# Tuning a minibinder against an XRE family transcriptional regulator

The target is an XRE family transcriptional regulator from Negativicutes.

Target sequence: MEQCQSEREEKKRRQYPSIWSRRLKELRERNNLSQADVAKVLHCSQVAYGMYELGKRKLPIERLIMLAEFYHVSLDSLTGLSRE

Starting binder sequence: PSSLEAMVRIAETAESPAEFSRRLDPFFDSITARQFDALVAALLRQGERWPEQARRIVRGFRRMRGLFSIADHASGLRYFLRKQAAAQ

The two are predicted to dock like this:
């Protein structure tokens, strides 16, 4: 199945990492948690979690689900698809 | 019955998260986008069987269809169903 590379590259470059990064940091700070605390929830290193908050690494879907359950928010809220 | 029909029947008839996970698991190895969409729709129709937060997560799979590959979506839904089974 073919995908339009320019649309995919545009979306990858422009929107999703920075929206997710900001939202991740906001939720963590609102709950008075350290990066290490959230990394434990995700079963990843503190460094890896820090890269998600900085937008240097895309959050895998499994970890996105774990955070949605942990913070009790919708996946839409975390990804910014409908409420940017 | 087709794989799509089998998956939908499992989603409609399974009585516990463990049964959902066990019976659906083999389908995730080769699931197509159409099968994934049908499965998610069937799971949402069984919404009364899910805690509210679990229903929100299942809705998210439909909403996020453009953000991840089908393989990633399948992995995520498979993970979610296994997690629901372990919570029983």
């Amino acid at each position: 199945m073919e995908q339009c590379q320019s649309e995919r590259e545009e979306k990858k470059r422009r929107q999703y990492p920075s929206i997710w990064s900001r939202r991740l940091k906001e939720l963590r700070e609102r709950n008075n948690l350290s990066q290490a605390d959230v990394a434990k929830v995700l079963h990843c290193s503190q460094v890896a979690y820090g890269m998600y908050e900085l937008g240097k690494r895309k959050l895998p879907i499994e970890r996105l689900i774990m955070l949605a359950e942990f913070y009790h928010v919708s996946l839409d809220s975390l990804t910014g698809l409908s409420r940017e | 019955p087709s794989s799509l029909e089998a998956m939908v029947r499992i989603a409609e008839t399974a009585e516990s998260p463990a049964e959902f996970s066990r019976r659906l698991d083999p389908f995730f190895d080769s699931i197509t986008a159409r099968q994934f969409d049908a499965l998610v729709a069937a799971l949402l129709r069984q919404g009364e069987r899910w805690p509210e937060q679990a229903r929100r997560i299942v809705r998210g799979f439909r909403r996020m269809r453009g953000l991840f590959s089908i393989a990633d979506h399948a992995s995520g839904l498979r993970y979610f169903l296994r997690k629901q089974a372990a919570a029983q």

All structures and effects on binding here are computed rather than measured, so they may be mistaken.

## Binder helices 4 and 5

Bearing Q53Y, G60W and D72L, the binder is predicted to bind far less strongly. In the starting design, Gln53 on helix 4 hydrogen-bonds to the backbone of target Ala68 and Val73, while binder Gly60 and Asp72 only graze the target. The mutant cannot be placed reliably. Lost hydrogen bonds or crowding by tryptophan could be responsible, and the start remains the running best.

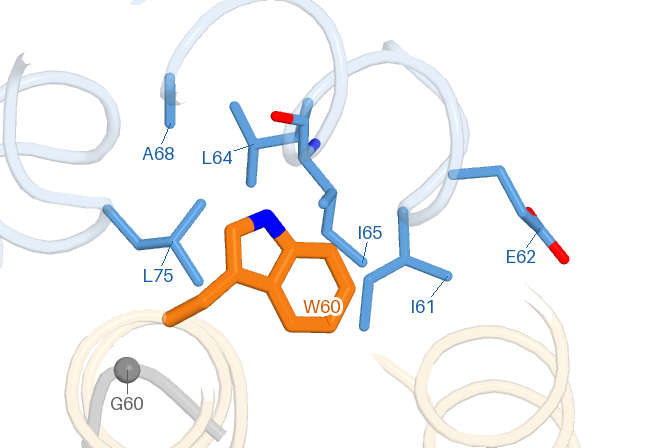
G60W overlaid on the earlier pose, with the old residue gray, the new one orange and target residues, including Ile65, Ala68 and Leu75, blue. Here and below, any dashes link polar atoms that lie close in one sampled model; a bond that most other predictions lack is treated as absent in the text.

Swap in R56I, R63H and Y79R, and the design ends up a weaker binder in the prediction, with no dependable pose. Binder Arg63 had formed a salt bridge with target Asp76, which a mostly neutral histidine is unlikely to keep. On helix 5, Tyr79 had rested against target Glu62, Ile65 and Met66, a partly nonpolar patch that may suit a ring better than arginine.

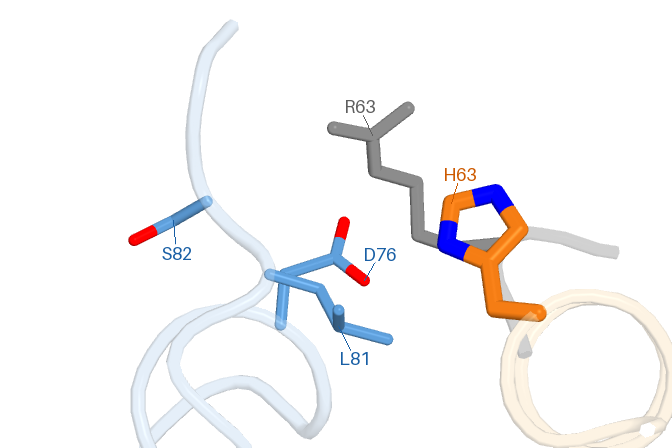
R63H beside target Asp76, Leu81 and Ser82.

What is modeled next is Y79F, and it appears to enhance binding. Phe79 meets the same target residues as tyrosine did: Glu62, Ile65 and Met66. Only the hydroxyl is gone, so a plausible inference is that this polar group cost more to tuck into the interface than it returned. Elsewhere, binder Arg56 gains contact with target Ser74, and binder Met64 with target Thr79. Y79F is carried forward.

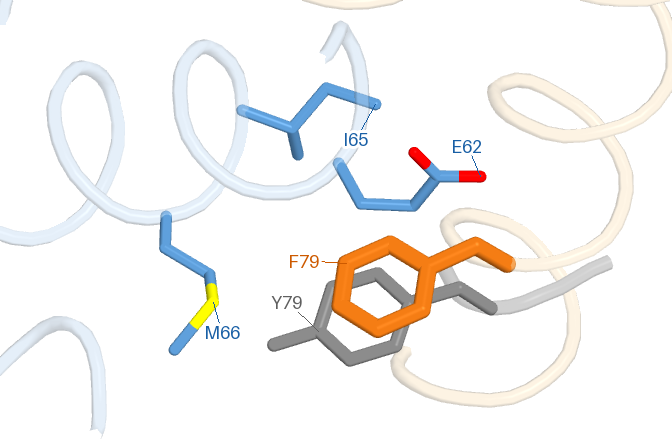
Y79F beside target Glu62, Ile65 and Met66.

## The nonpolar center and its borders

The I57V mutant is classified by the prediction as affinity-reducing. Both side chains reach from helix 4 to target Leu75, and binder Gln53 even gains contact with target Glu69, so the contacts alone do not explain the loss. Valine is one carbon smaller and may fill the space less snugly. Ile57 stays.

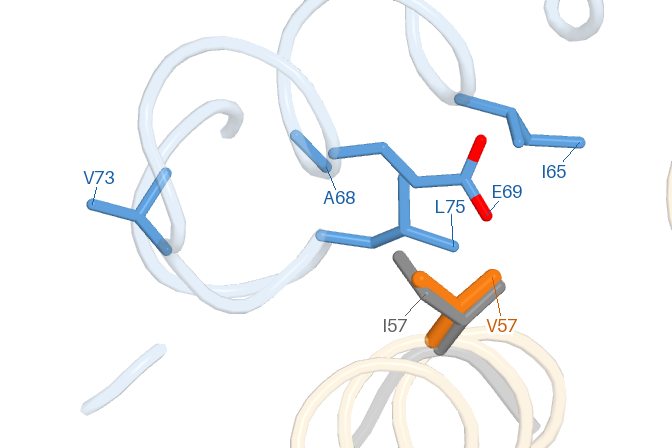
I57V among target Ile65, Ala68, Glu69, Val73 and Leu75.

Versus the running best, the F68I mutant is probably the weaker binder, as modeled. From the loop between helices 4 and 5, Phe68 lies against target Trp20, Lys58, Ile61 and Leu64, whereas isoleucine reaches only Trp20 and Ile61. Neighboring binder Leu67 loses its backbone hydrogen bond to target Lys58 and its contact with target Thr79. A new salt bridge from binder Asp72 to that lysine apparently cannot make up for the missing ring.

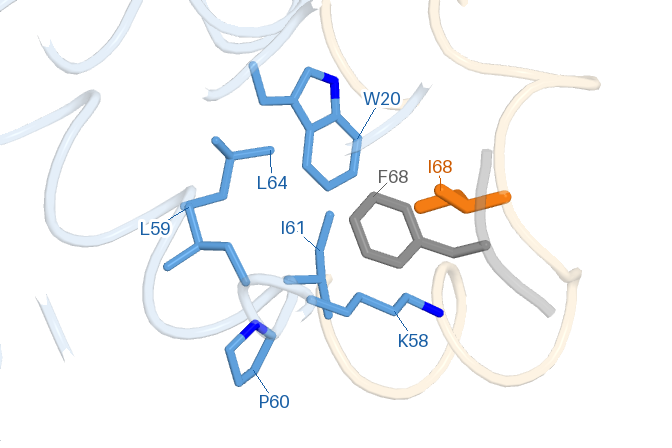
F68I with target Trp20, Lys58, Ile61 and Leu64.

With R56M, D72V and F80Y, the binder is expected to hold the target far less strongly. Beforehand, binder Arg56 touches target Ser74, binder Asp72 skims target Ile61, and binder Phe80 sits on target Ile65. No trustworthy arrangement emerges afterward. The mutations remove charges and add a hydroxyl near a nonpolar contact, but their effects cannot be separated.

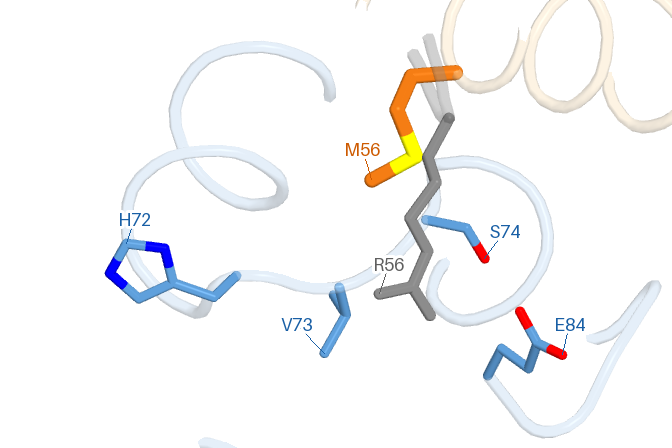
R56M overlaid on the earlier pose, near target His72, Val73 and Ser74.

Swap in F61I, and predicted binding ends up about level with the running best. The binder's Phe61, on helix 4, touches target Ile61, Ile65 and Leu75, and its replacement keeps only Ile65. Binder Ile57 now also reaches target Ile65, while binder Arg56 and Met64 lose some packing. A smaller nonpolar residue seems tolerable here, perhaps because its neighbor shares the work. With no clear gain, Phe61 stays.

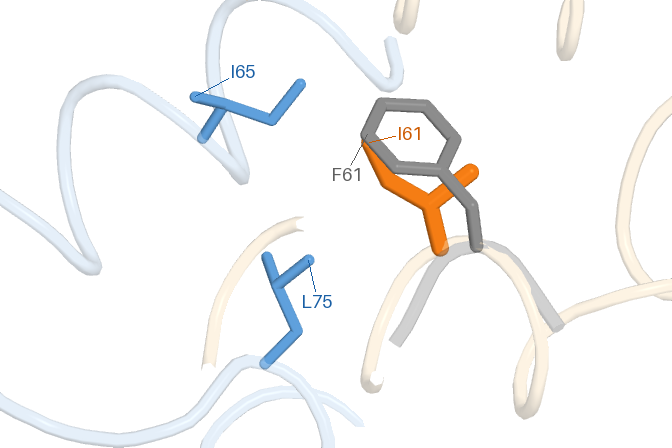
F61I near target Ile65 and Leu75, with the old binder overlaid on the new pose.

## Where helix 5 meets target Ile65

Modeled together, G76D and F79M appear to impair binding severely, and the binder's position becomes uncertain. Binder Gly76 had lain just within reach of target Ile61, Glu62 and Ile65. Aspartate would plausibly crowd that spot and bring a negative charge close to the glutamate. Methionine also gives up the ring that covered target Ile65 and Met66, so either mutation may contribute.

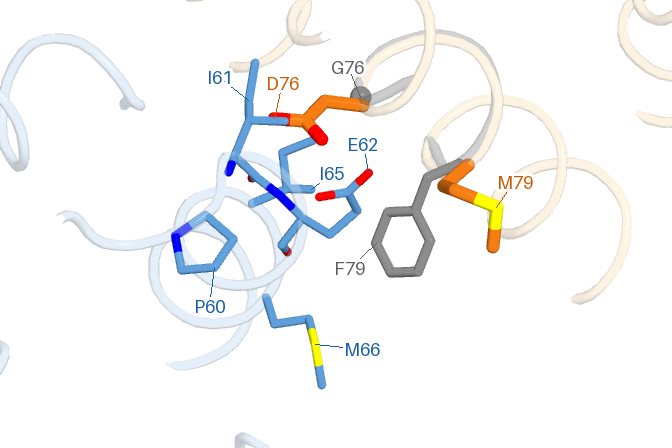
G76D and F79M overlaid on the earlier pose, facing target Ile61, Glu62, Ile65 and Met66.

For the F80M mutant, the computed classification is affinity-reducing. Binder Phe80 leans on target Ile65, but methionine finds no lasting partner, and the hydrogen bond from binder Gln84 to target Glu69 disappears too. Being nonpolar is evidently not enough: a rigid ring may help seat this stretch of helix 5 in a way a flexible chain does not.

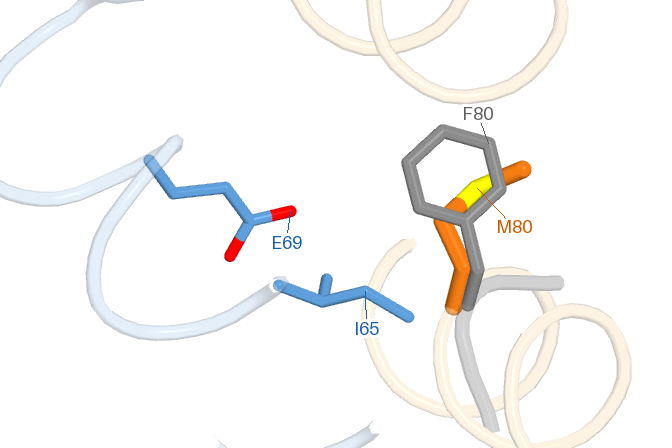
F80M near target Ile65 and Glu69.

## The binder's loop and polar contacts

Versus the running best, the mutant with Q53F, L67I and G76W is predicted to be much the weaker binder. It has no reliable pose, so only the old contacts offer clues. Phenylalanine cannot reproduce the side-chain hydrogen bonds of binder Gln53, and tryptophan may not fit where Gly76 approaches the target. Isoleucine also reshapes position 67, where leucine had touched target Tyr16 and Thr79.

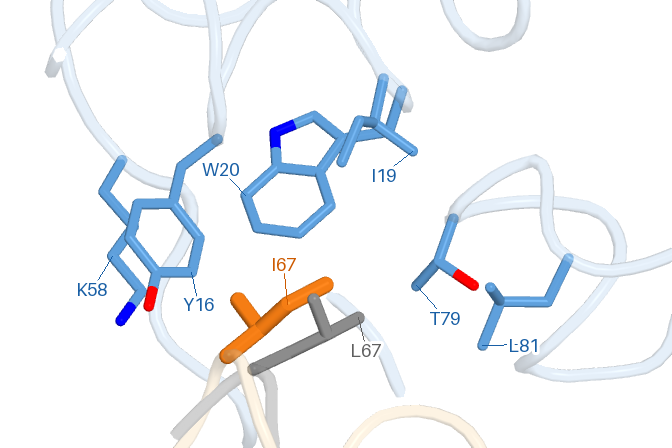
L67I overlaid on the earlier pose, among target Tyr16, Trp20, Lys58, Thr79 and Leu81.

Bearing F68D and Q84K, the binder is computed to bind far less strongly, and no convincing complex forms in the model. Aspartate puts a charge where the loop's ring had met target Trp20, Ile61 and Leu64, which is likely to be costly. Lysine replaces the glutamine that hydrogen-bonded to target Glu69. It could in principle pair with that acid, but any such benefit fails to rescue the combination.

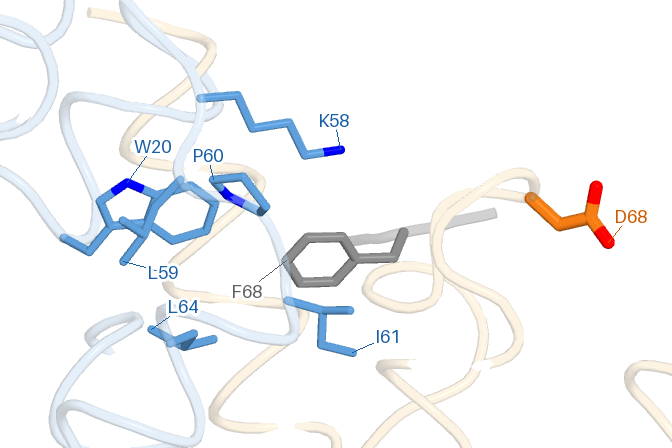
F68D overlaid on the earlier pose, near target Trp20, Lys58, Ile61 and Leu64.

Swap in F68I and Q84N, and the design ends up a far weaker binder by prediction, with its placement in doubt. F68I alone gave a milder loss on the same running best, which suggests that Q84N adds harm. Asparagine keeps the amide of glutamine on a shorter stem, and it may fall short of target Glu69.

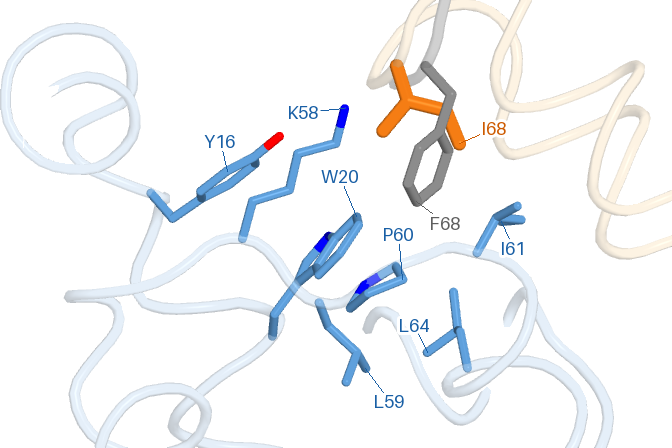
F68I with target Tyr16, Trp20, Lys58, Ile61 and Leu64.

The mutation modeled in this case is F68N, and it appears to impair binding. Asparagine retains contact with target Ile61 but lets go of Trp20, Lys58 and Leu64. Both a nonpolar and a polar replacement have now fallen short on their own, so the breadth of the aromatic ring is probably what this surface rewards. Phe68 stays.

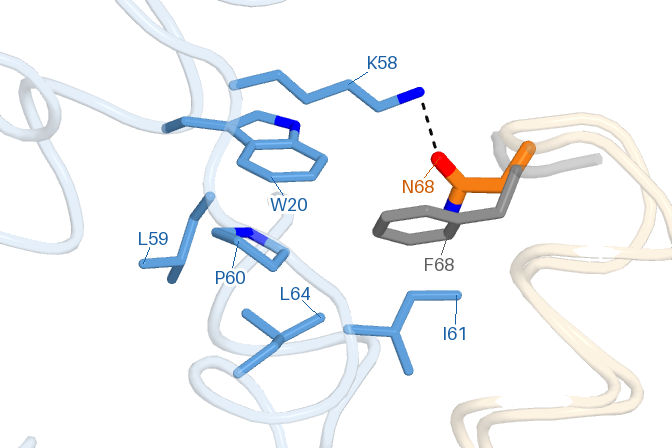
F68N beside target Trp20, Lys58, Ile61 and Leu64.

## Helix 4 along target His72 to Asp76

The mutant combining Q53V, R56T and G60N is classed as strongly affinity-reducing in the prediction, and its contacts cannot be read with confidence. Valine lacks the amide with which binder Gln53 engages the target backbone. Threonine may be too short to follow binder Arg56 to target Ser74, and asparagine adds bulk where binder Gly60 brushes target Leu75 and Asp76. Any of these could matter.

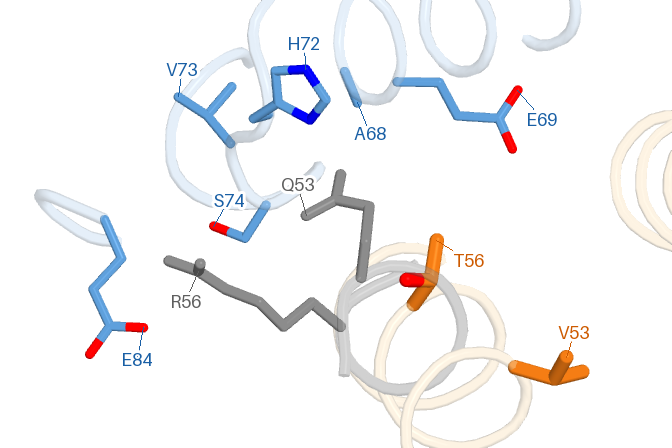
Q53V and R56T overlaid on the earlier pose, near target Ala68, His72, Val73 and Ser74.

Versus the running best, the mutant with M64I and A87R is expected to be much the stronger binder. Binder Met64 had touched target Ile61, Leu64, Leu75 and Thr79, whereas Ile64 settles against target Leu75 and Asp76. On helix 5, Arg87 just reaches target Glu69 where alanine had no stable contact, and binder His73 gains packing against target Ile61. A less flexible side chain at 64 and added charge attraction at 87 may both help, though neither is isolated. Both mutations join Y79F in the running best.

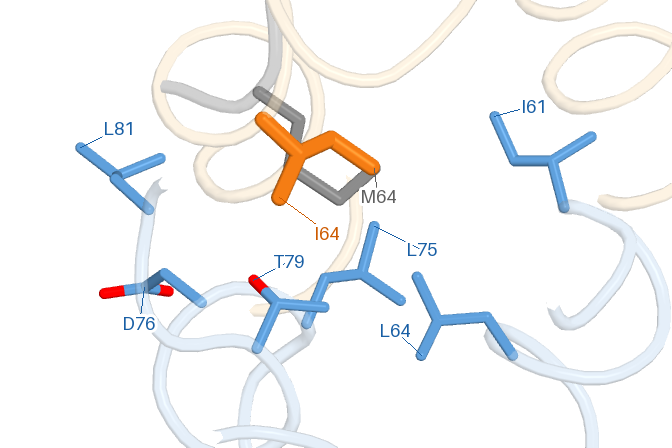
M64I among target Ile61, Leu64, Leu75, Asp76 and Thr79.

Carrying Q53V and I57D, the binder is predicted to bind less strongly. Val53 gives up the hydrogen bonds to target Ala68 and Val73 and the contact with target His72. Binder Ile57 had nestled against target Ala68, Glu69 and Leu75, but aspartate merely skims Leu75, perhaps disfavored by both the nonpolar surface and the nearby acid. Binder Gln84 also loses its hydrogen bond to target Glu69.

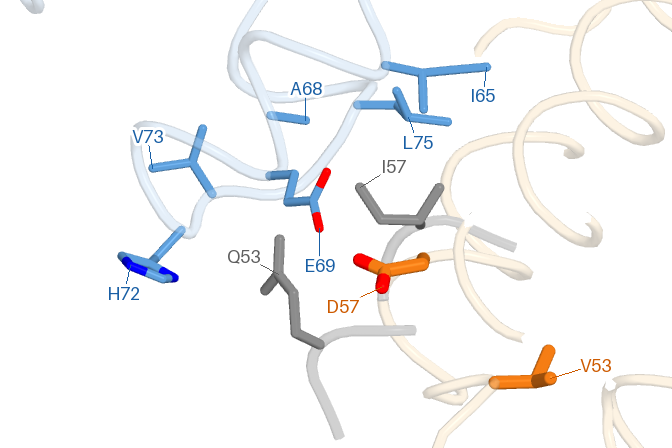
I57D and Q53V near target Ala68, Glu69, His72, Val73 and Leu75.

Swap in I64F, and the modeled binder ends up far weaker. The ring touches target Ile61, Leu64, Leu75 and Thr79, as methionine once did, in place of isoleucine's Leu75 and Asp76. Around it, binder Phe61 parts from target Leu75, binder His73 parts from target Ile61, and binder Leu67 loses its backbone hydrogen bond to target Lys58, although binder Asp72 gains a salt bridge there. The bulky ring seems to make its own contacts at its neighbors' expense, and Ile64 stays.

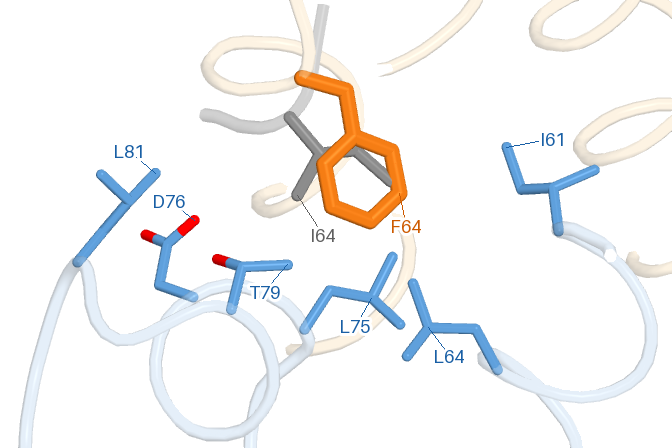
I64F among target Ile61, Leu64, Leu75, Asp76 and Thr79.

When Q53M, I57L and D72R are modeled together, they appear to impair binding greatly, leaving no well-defined pose. Methionine cannot replace the hydrogen bonds of binder Gln53, and leucine changes the shape presented to target Ala68, Glu69 and Leu75. At binder position 72, previously in slight contact with target Ile61, arginine might repel target Lys58. Each one's share is unknown.

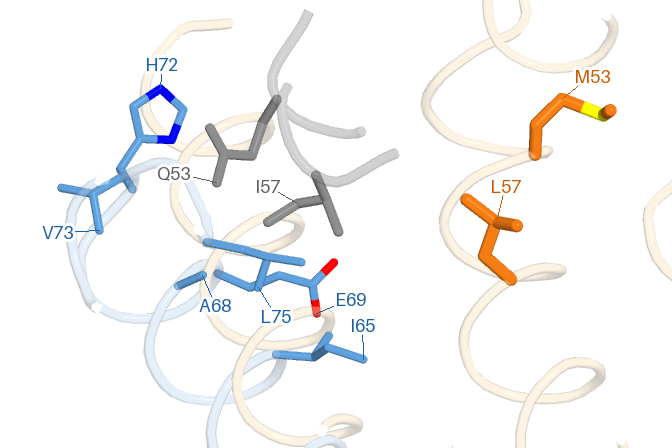
I57L and Q53M overlaid on the earlier pose, near target Ala68, Glu69, His72 and Leu75.

## The charged rim

The mutant with R63K, D72E and K83R is classified as affinity-enhancing in the prediction. Binder Lys63 keeps the salt bridge to target Asp76, and binder Arg83 keeps the one to target Glu69. Where binder Asp72 only grazed target Ile61, the longer Glu72 forms a salt bridge with target Lys58. Extra reach is a plausible explanation, but the mutations come together, and Asp72 made a similar bridge in mutants that fared worse. All three are carried forward.

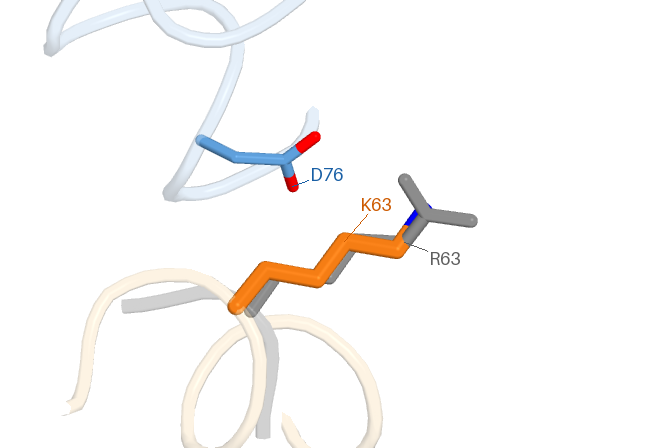
R63K beside target Asp76.

## The whole interface

The best design overall carries R63K, M64I, D72E, Y79F, K83R and A87R. It is predicted to bind far better than the start, and its interface is modeled with confidence.

Final binder sequence: PSSLEAMVRIAETAESPAEFSRRLDPFFDSITARQFDALVAALLRQGERWPEQARRIVRGFRKIRGLFSIAEHASGLRFFLRRQAARQ

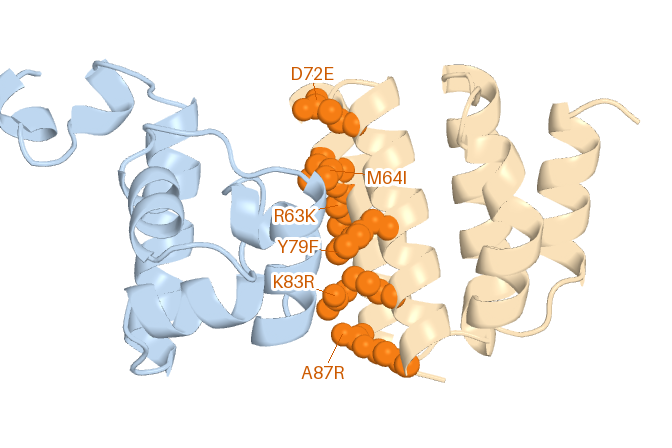
The final complex, with the target pale blue, the binder pale orange and side chains that differ from the start as orange spheres.

The predictions favor a binder that covers the target's nonpolar surface with closely fitted side chains. That means a broad ring at binder position 68 against target Trp20, Ile61 and Leu64, and phenylalanines at 79 and 80 over target Ile65. Beside target Leu75, isoleucine is preferred to valine at binder position 57 and to phenylalanine at 64. Binder position 61 is more forgiving, accepting phenylalanine or isoleucine.

Around this center, the favored design keeps Gln53 for hydrogen bonds to the target backbone and matches the target's charges. Binder Lys63 pairs with target Asp76, binder Glu72 with target Lys58, and binder Arg83 and Arg87 with target Glu69, which also accepts a hydrogen bond from binder Gln84. These polar preferences are less certain, because they come only from combined mutations.

The predictions argue against removing the rings at binder positions 68 and 80, restoring the hydroxyl at 79, or placing charges against the nonpolar center. They also favor leaving binder Gly60 and Gly76 alone: every mutant that enlarges either fares far worse, though always alongside other mutations.